# Side-chain chemistry at the interface with a CENP-V/GFA domain

A surface that mixes nonpolar side chains, exposed backbone and charged groups poses a difficult chemical problem: a binder must cover the nonpolar parts while compensating each polar group that it deprives of water. The target here, a CENP-V/GFA domain-containing protein, presents such a surface to a helical minibinder of 88 residues. All structures and outcomes described are computational predictions, and none comes from an assay.

Target sequence: MADNNFEKHVFKKDRYSKARGGNSCFLNIFCSSCKSHVALYQKDGPGALIRMYLDRIFAPSNLADLQYKGGSKKNLPNLQCKNCHALIGNPMVYELENRLAFRLVPGAFIKKNSDGMYPPLKS

Starting binder sequence: GSSAEEREKERLFNRIFDRFLVALYYAKSEREPRRYFRETLAILRANGLTDYIEEFEQFFEAYMRPYRRGADVNADLDEATVRELLAQ

In the starting model, binder helix 1 meets target Lys73, Val93, Glu95 and Arg103. Helix 3 lays Phe59 across the target segment from Arg103 to Pro106, and the following loop and helix 4 reach target Gly107, Phe109, Ala48 and Ile50. Each mutant is compared with the parent, meaning the best design up to that point.

## Helix 1 and the loop beside target Gly107

Arg11 to Lys with Asp76 to Ser in the binder, when compared with the parent, produces equivalent predicted binding. Lysine in helix 1 rests against target Glu95 as arginine does. In the loop, serine gives up the aspartate's contacts with target Pro106, Gly107 and Phe109, while binder Glu84 gains a salt bridge to target Arg51, which may compensate. Neither replacement is kept.

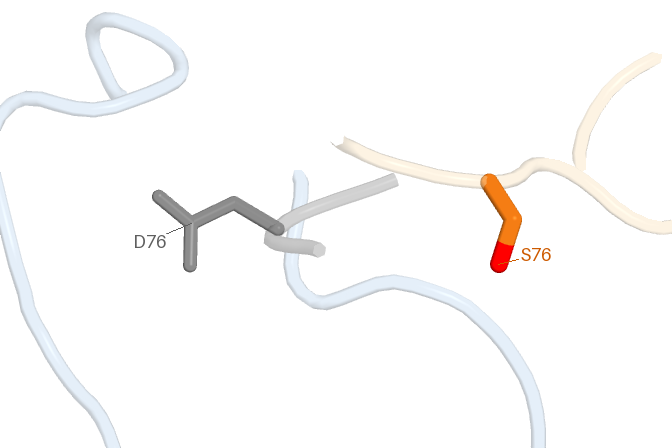
Binder Asp76 to Ser is shown with the old binder superposed on the new, the old side chain gray and the new orange; target residues, elsewhere blue, are too distant to appear. Throughout, dashed lines are the polar contacts of just the one model drawn; the text goes by what most predictions agree on, which may be fewer bonds.

Should Phe17 to Asp and Arg65 to Trp be adopted, the target is expected to be held far more weakly. Position 17 in helix 1 trades packing against target Arg103 for a salt bridge, and Trp65 in helix 3 finds no lasting partner. The binder shifts, breaking its Glu10 salt bridge to target Lys73 and its Asn14 hydrogen bond to target Val93. The contacts gained apparently cannot repay these losses, and the parent stands.

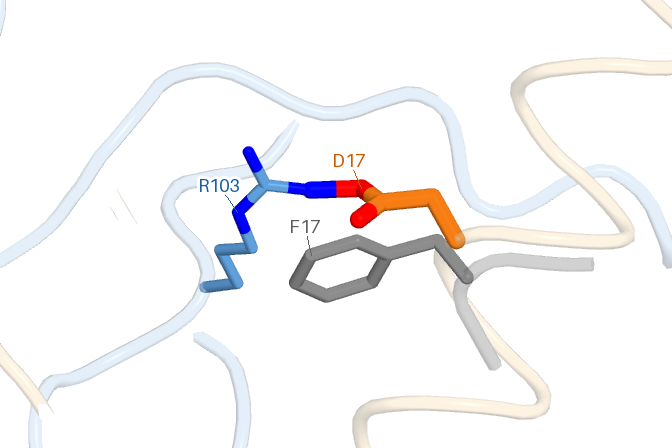
Binder Phe17 to Asp is shown beside target Arg103, with the old binder superposed on the new.

What Tyr52 to Glu and Val73 to Ile produce, where the target is concerned, is essentially unaltered predicted binding. Position 52 in helix 3 only grazes the target to begin with. In the loop, isoleucine leans on target Pro106 where valine meets Gly107, plausibly an even exchange, and the pair is set aside.

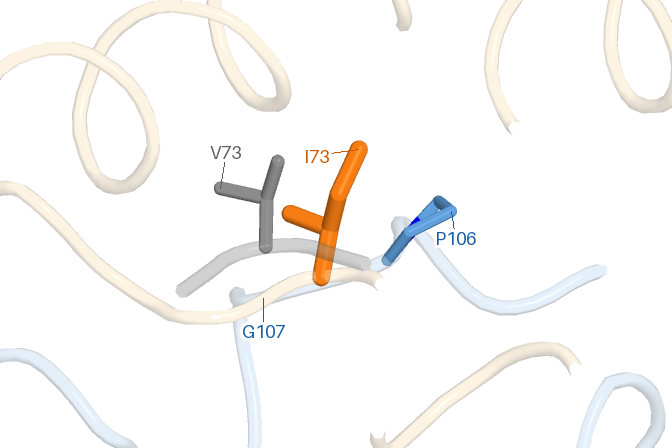
Binder Val73 to Ile is shown with target Pro106 and Gly107.

## Helix 3 and its flanks

Relative to the parent, Arg65 to Phe with Leu77 to Ile gives equivalent computed binding. Either residue at position 65 merely brushes target Ser33, and loop position 77 loses only glancing contact with target Ala48 and Ile50. Little seems to be at stake in either replacement, and neither is retained.

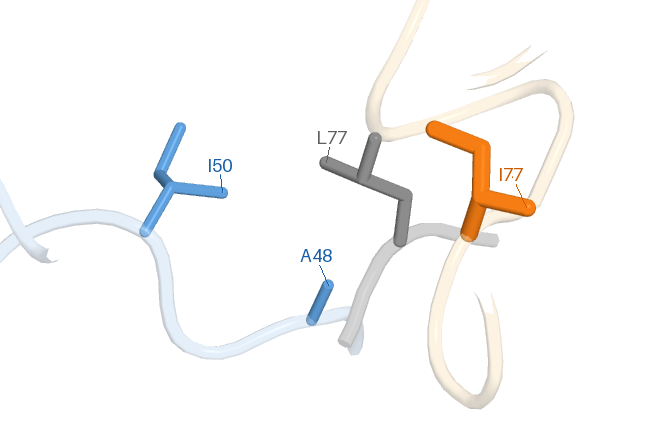
Binder Leu77 to Ile is shown with target Ala48 and Ile50.

Should Gln58 to Arg and Arg65 to Ser be adopted, the target is predicted to be held about equally tightly. Arg58, like the glutamine, only skims target Asn78 and Leu87, while serine forfeits a marginal contact with target Ser33. Both helix 3 positions appear peripheral, and the parent is unchanged.

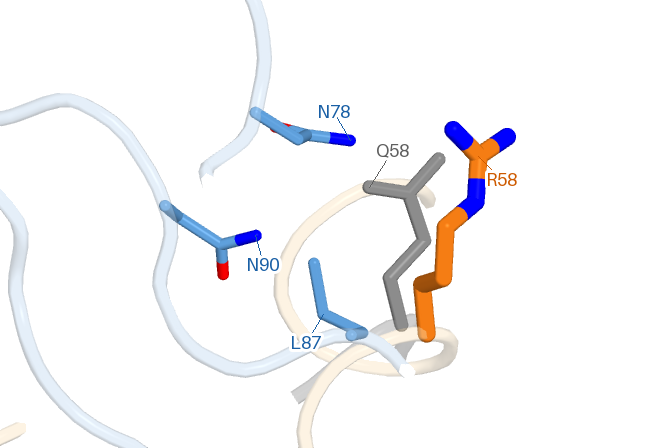
Binder Gln58 to Arg is shown with target Asn78, Leu87 and Asn90.

What Phe59 to Leu and Ala62 to Lys produce is far weaker predicted binding. In the parent, Phe59 covers target Arg103 through Pro106, and Ala62 fits against target Leu87 and Val105. The mutant cannot be placed reliably and is discarded. Removing the ring and forcing a long, charged side chain onto a nonpolar patch could each be responsible.

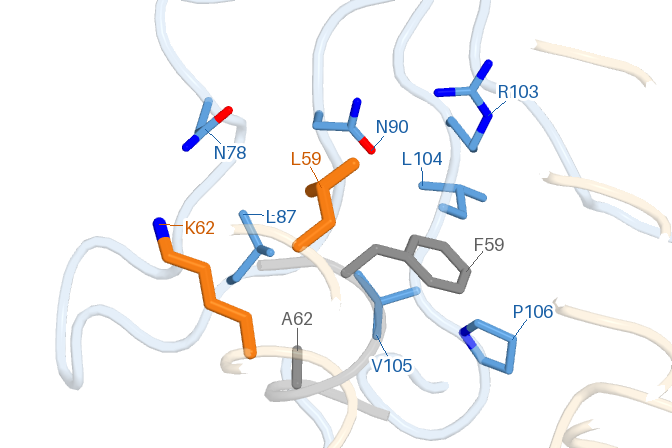
Binder Phe59 to Leu and Ala62 to Lys are shown with target Asn78, Leu87, Asn90 and Arg103 through Pro106.

Arg11 to Glu in helix 1, when compared with the parent, produces equivalent modelled binding and is not kept. Glutamate still lies against target Glu95 despite their like charge. Since arginine, lysine and glutamate fare alike, charge seems to matter little here.

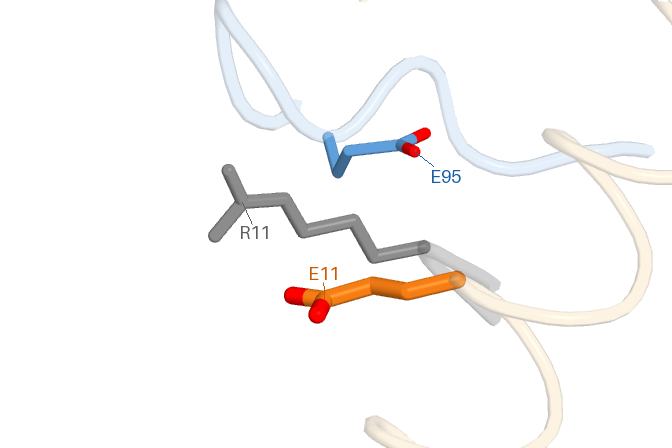
Binder Arg11 to Glu is shown beside target Glu95.

If Phe59 to Gln and Leu77 to Tyr are adopted, the predicted hold on the target weakens. Gln59 leaves the target's Arg103 to Pro106 segment for Asn90, and binder Ala62 loses target Val105. Tyr77 gains packing against target Ile50 and Pro106, but this probably fails to offset the missing ring at position 59. The parent stands.

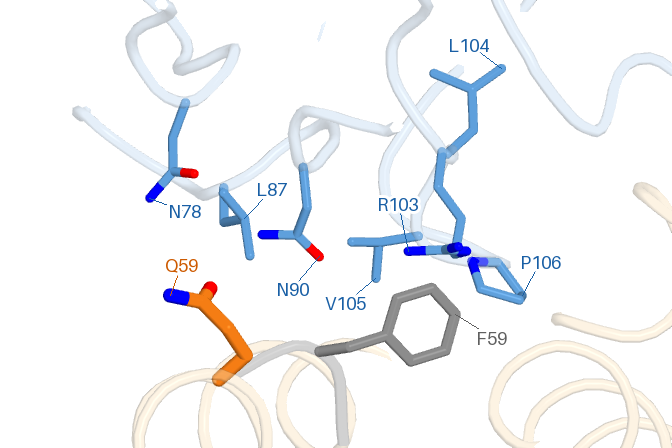
Binder Phe59 to Gln is shown with target Asn78, Leu87, Asn90 and Arg103 through Pro106.

What Phe17 to Asp and Arg65 to Phe produce is weaker computed binding, so neither is kept. Asp17 again pairs with target Arg103, but binder Asn14 loses its hydrogen bond to that arginine. Phe65 remains marginal and is tolerated in an earlier mutant, so suspicion falls on the aspartate, whose salt bridge may not cover the cost of shedding water.

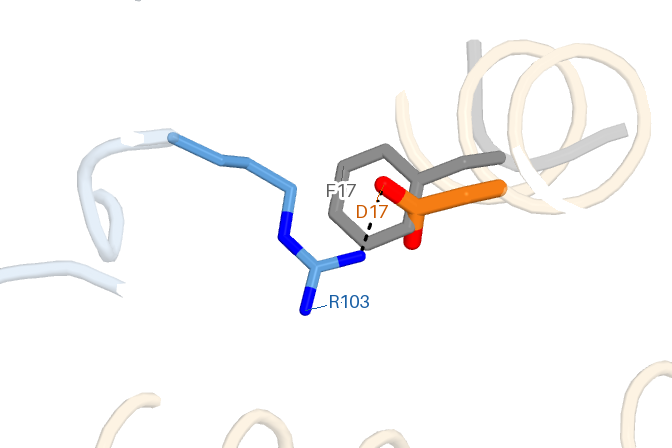
Binder Phe17 to Asp is shown beside target Arg103.

## The loop leading to helix 4

Asp78 to Val, when compared with the parent, produces far looser predicted binding and is rejected. The aspartate lies against target Gly47 and hydrogen bonds to the backbone of Ala48, whereas the mutant yields no dependable arrangement of the complex. A valine side chain cannot hydrogen bond, and its branching may also distort the loop.

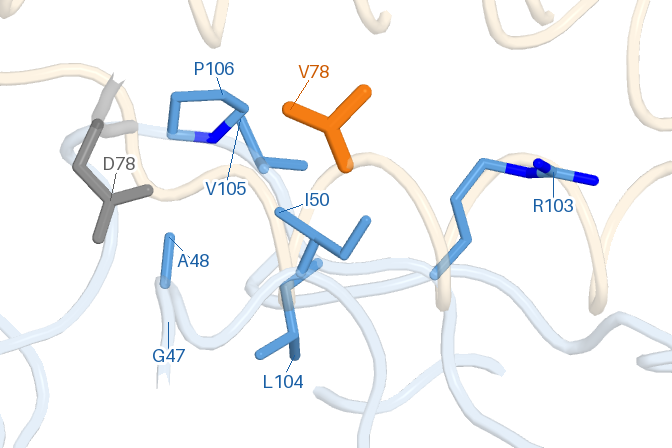
Binder Asp78 to Val, superposed on the parent complex, is shown with target Gly47, Ala48, Ile50 and Arg103 through Pro106.

Should Val73 to Leu and Asp76 to Thr be adopted, the target is expected to be held about as tightly as before. Both positions release the target region around Gly107. Meanwhile binder Leu21 reaches target Arg103 and Pro106, and binder Glu84 pairs with target Arg51, suggesting that other contacts can substitute for this part of the loop. The parent is retained.

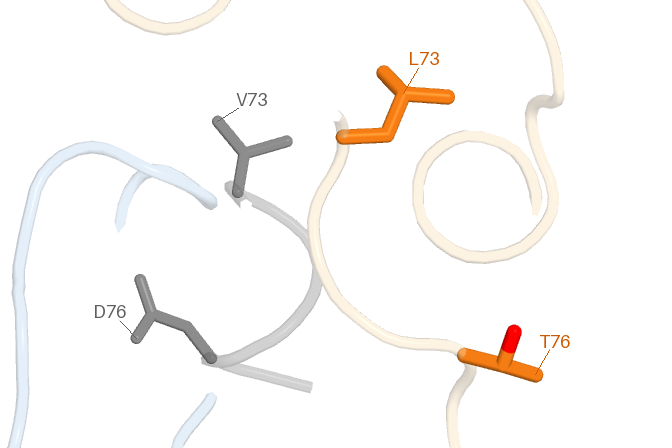
Binder Val73 to Leu and Asp76 to Thr are shown with the old binder superposed on the new and no target residue near enough to draw.

## The helices facing target Glu95 and Arg103

What Arg11 to Tyr and Arg69 to Lys produce is tighter predicted binding, and this mutant becomes the parent. Tyr11 lies against target Glu95 as the arginine does, perhaps offering a broader, more rigid surface, and binder Leu21 gains contact with target Pro106. Position 69 in helix 3 has no lasting partner before or after, although this comparison cannot apportion the credit.

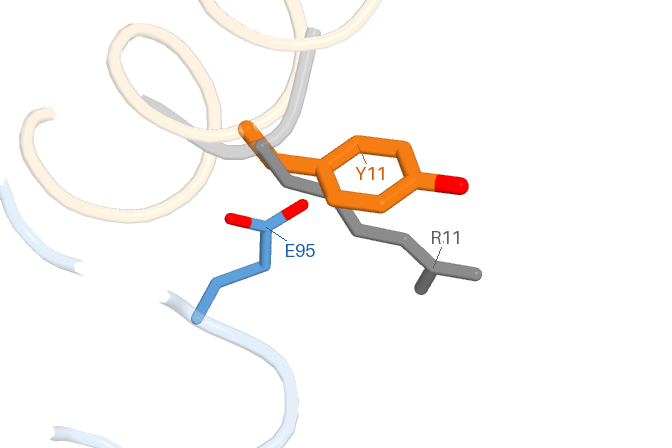
Binder Arg11 to Tyr is shown beside target Glu95.

Tyr11 to Arg, when compared with the new parent, produces looser predicted binding. Arginine keeps the contact with target Glu95 and even adds a salt bridge. Because Lys69 is still present, the reversal isolates the benefit of tyrosine and suggests that a ring suits this position better than a complementary charge. Tyr11 stays.

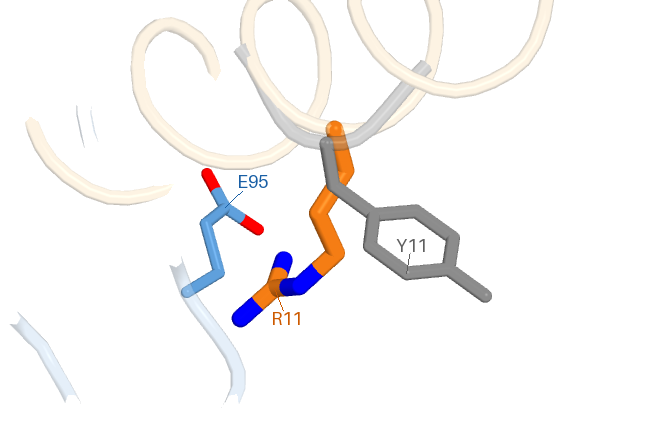
Binder Tyr11 to Arg is shown beside target Glu95.

With Phe17 to Met and Glu55 to Gly, the target is predicted to be held more tightly, and both pass into the parent. Methionine preserves uncharged packing against target Arg103, while glycine in helix 3 surrenders salt bridges to target Lys73 and Arg103. Elsewhere, binder Phe59 regains target Leu104 and binder Asp76 pairs with target Lys111. The binder may settle more favorably, but neither replacement can be credited alone.

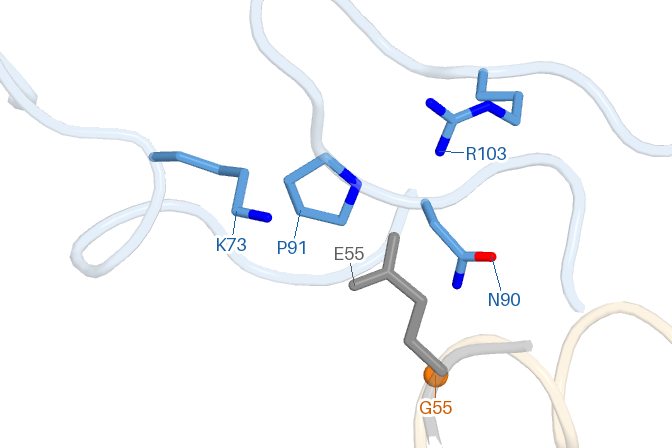
Binder Glu55 to Gly is shown with target Lys73, Asn90, Pro91 and Arg103.

What Phe59 to Ile produces is weaker modelled binding, so phenylalanine stays. Isoleucine touches target Asn90 and Val105 but loses Arg103, Leu104 and Pro106. This lone replacement agrees with the paired leucine and glutamine mutants, and implies that the breadth of the ring matters beyond simple hydrophobicity.

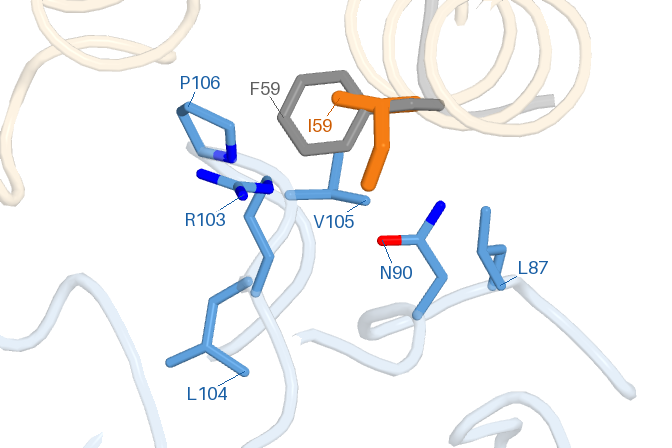
Binder Phe59 to Ile is shown with target Leu87, Asn90 and Arg103 through Pro106.

Asn14 to Tyr with Asn74 to Gln, set against the parent, produces far looser predicted binding. The parent's Asn14 hydrogen bonds to target Glu95, Arg103 and the backbone of Val93, whereas its loop residue Asn74 scarcely reaches target Pro106. The mutant's placement is uncertain, but a bulky ring disrupting that compact network is the likelier cause. Both replacements are dropped.

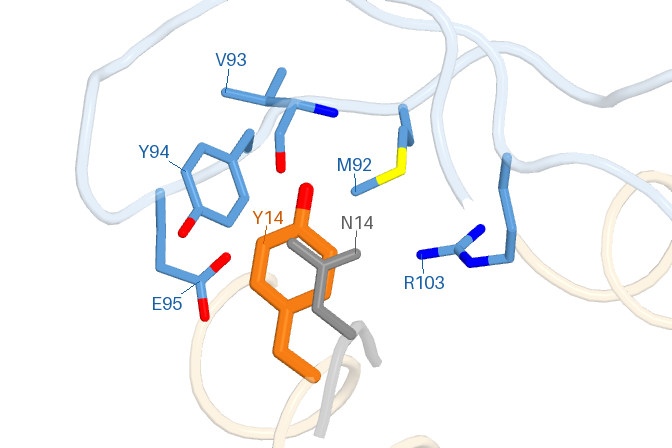
Binder Asn14 to Tyr, superposed on the parent complex, is shown with target Met92 through Glu95 and Arg103.

## The rim of the interface

Should Pro66 to Asn be adopted, the target is expected to be held more tightly, and this mutant becomes the parent. Proline only brushes target Gly107, whereas asparagine rests against it and hydrogen bonds to the backbone of target Pro106. Binder Ala71 also comes to meet Gly107. The new bond is a plausible cause, although removing proline may additionally relax helix 3.

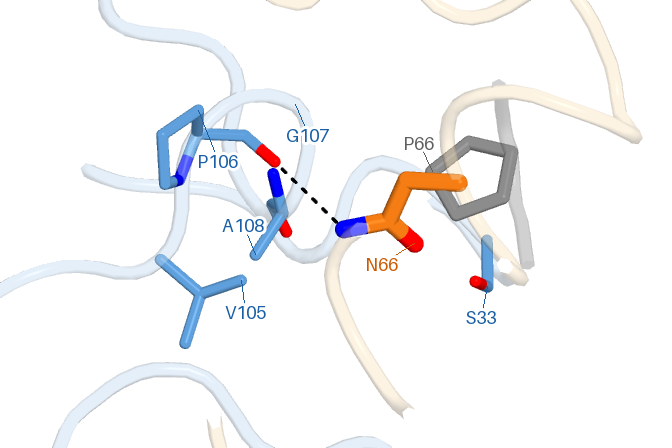
Binder Pro66 to Asn is shown with target Ser33 and Val105 through Ala108.

What Phe13 to Lys and Gln58 to Thr produce is essentially unaltered computed binding, and neither is kept. Lys13 in helix 1 brings a like charge near target Lys73, and Thr58 lacks the hydrogen bond that glutamine now makes to target Asn78. New hydrogen bonds from binder Tyr52 to target Asn90 and Arg103 may balance these costs.

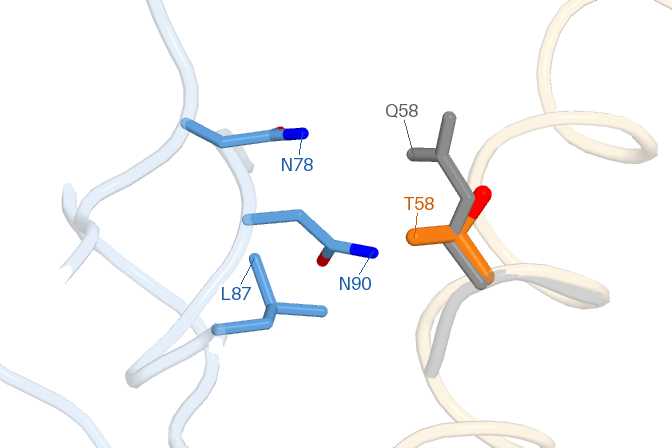
Binder Gln58 to Thr is shown with target Asn78, Leu87 and Asn90.

Thr81 to Phe in helix 4, when compared with the parent, produces equivalent predicted binding. The ring keeps contact with target Ala48 and adds Ile50, but binder Leu21 loses target Pro106. Packing seems merely to be redistributed, and threonine is retained.

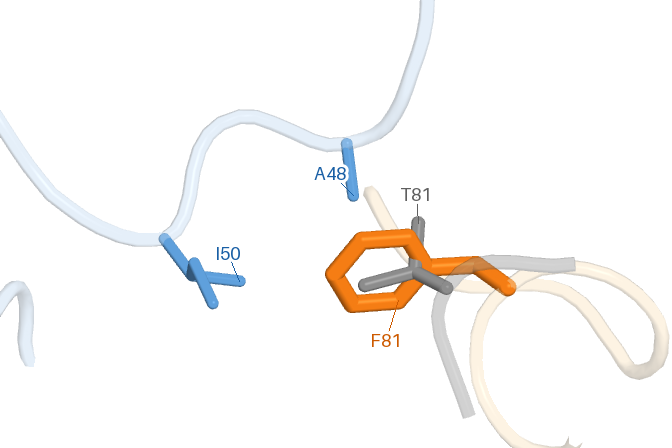
Binder Thr81 to Phe is shown with target Ala48 and Ile50.

## The interface as a whole

The best design carries Arg11 to Tyr, Phe17 to Met, Glu55 to Gly, Pro66 to Asn and Arg69 to Lys. It is predicted to bind far more tightly than the starting binder, and its interface is modelled with confidence.

Final binder sequence: GSSAEEREKEYLFNRIMDRFLVALYYAKSEREPRRYFRETLAILRANGLTDYIEGFEQFFEAYMRNYRKGADVNADLDEATVRELLAQ

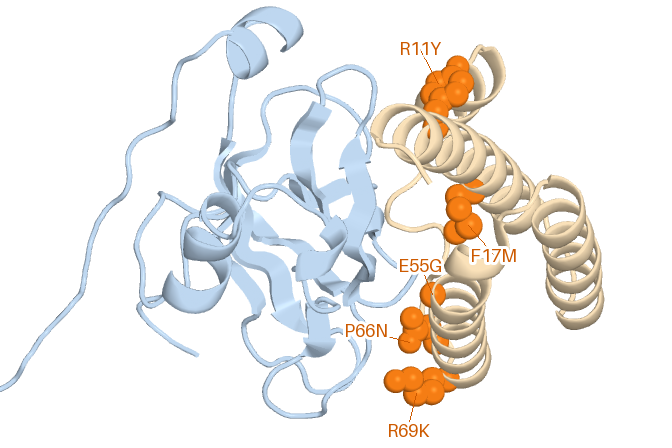
The final complex is shown with the target pale blue, the binder pale orange and the side chains that differ from the start as orange spheres.

The predictions favor a binder that covers the target's Arg103 to Pro106 segment with an aromatic ring at position 59, probably helped by a small nonpolar residue at 62. Around this center they favor short polar side chains that bond to the target's backbone: Asn66 and, on the evidence of a paired replacement, Asn14. Binder Asp78 matters in the starting design and is best preserved, although it is not among the main final contacts. Along helix 1, the preference is for tyrosine at 11 against target Glu95 and, less certainly, a nonpolar residue at 17 against target Arg103.

The predictions disfavor removing the ring at binder position 59 or placing valine at 78, and paired replacements also caution against tyrosine at 14, aspartate at 17 and lysine at 62. Positions 58, 73, 76 and 81 tolerate the replacements tried, without evident gain. On this target, an added salt bridge is a poor guide to predicted affinity, and well-fitted packing and hydrogen bonds to the backbone appear to count for more.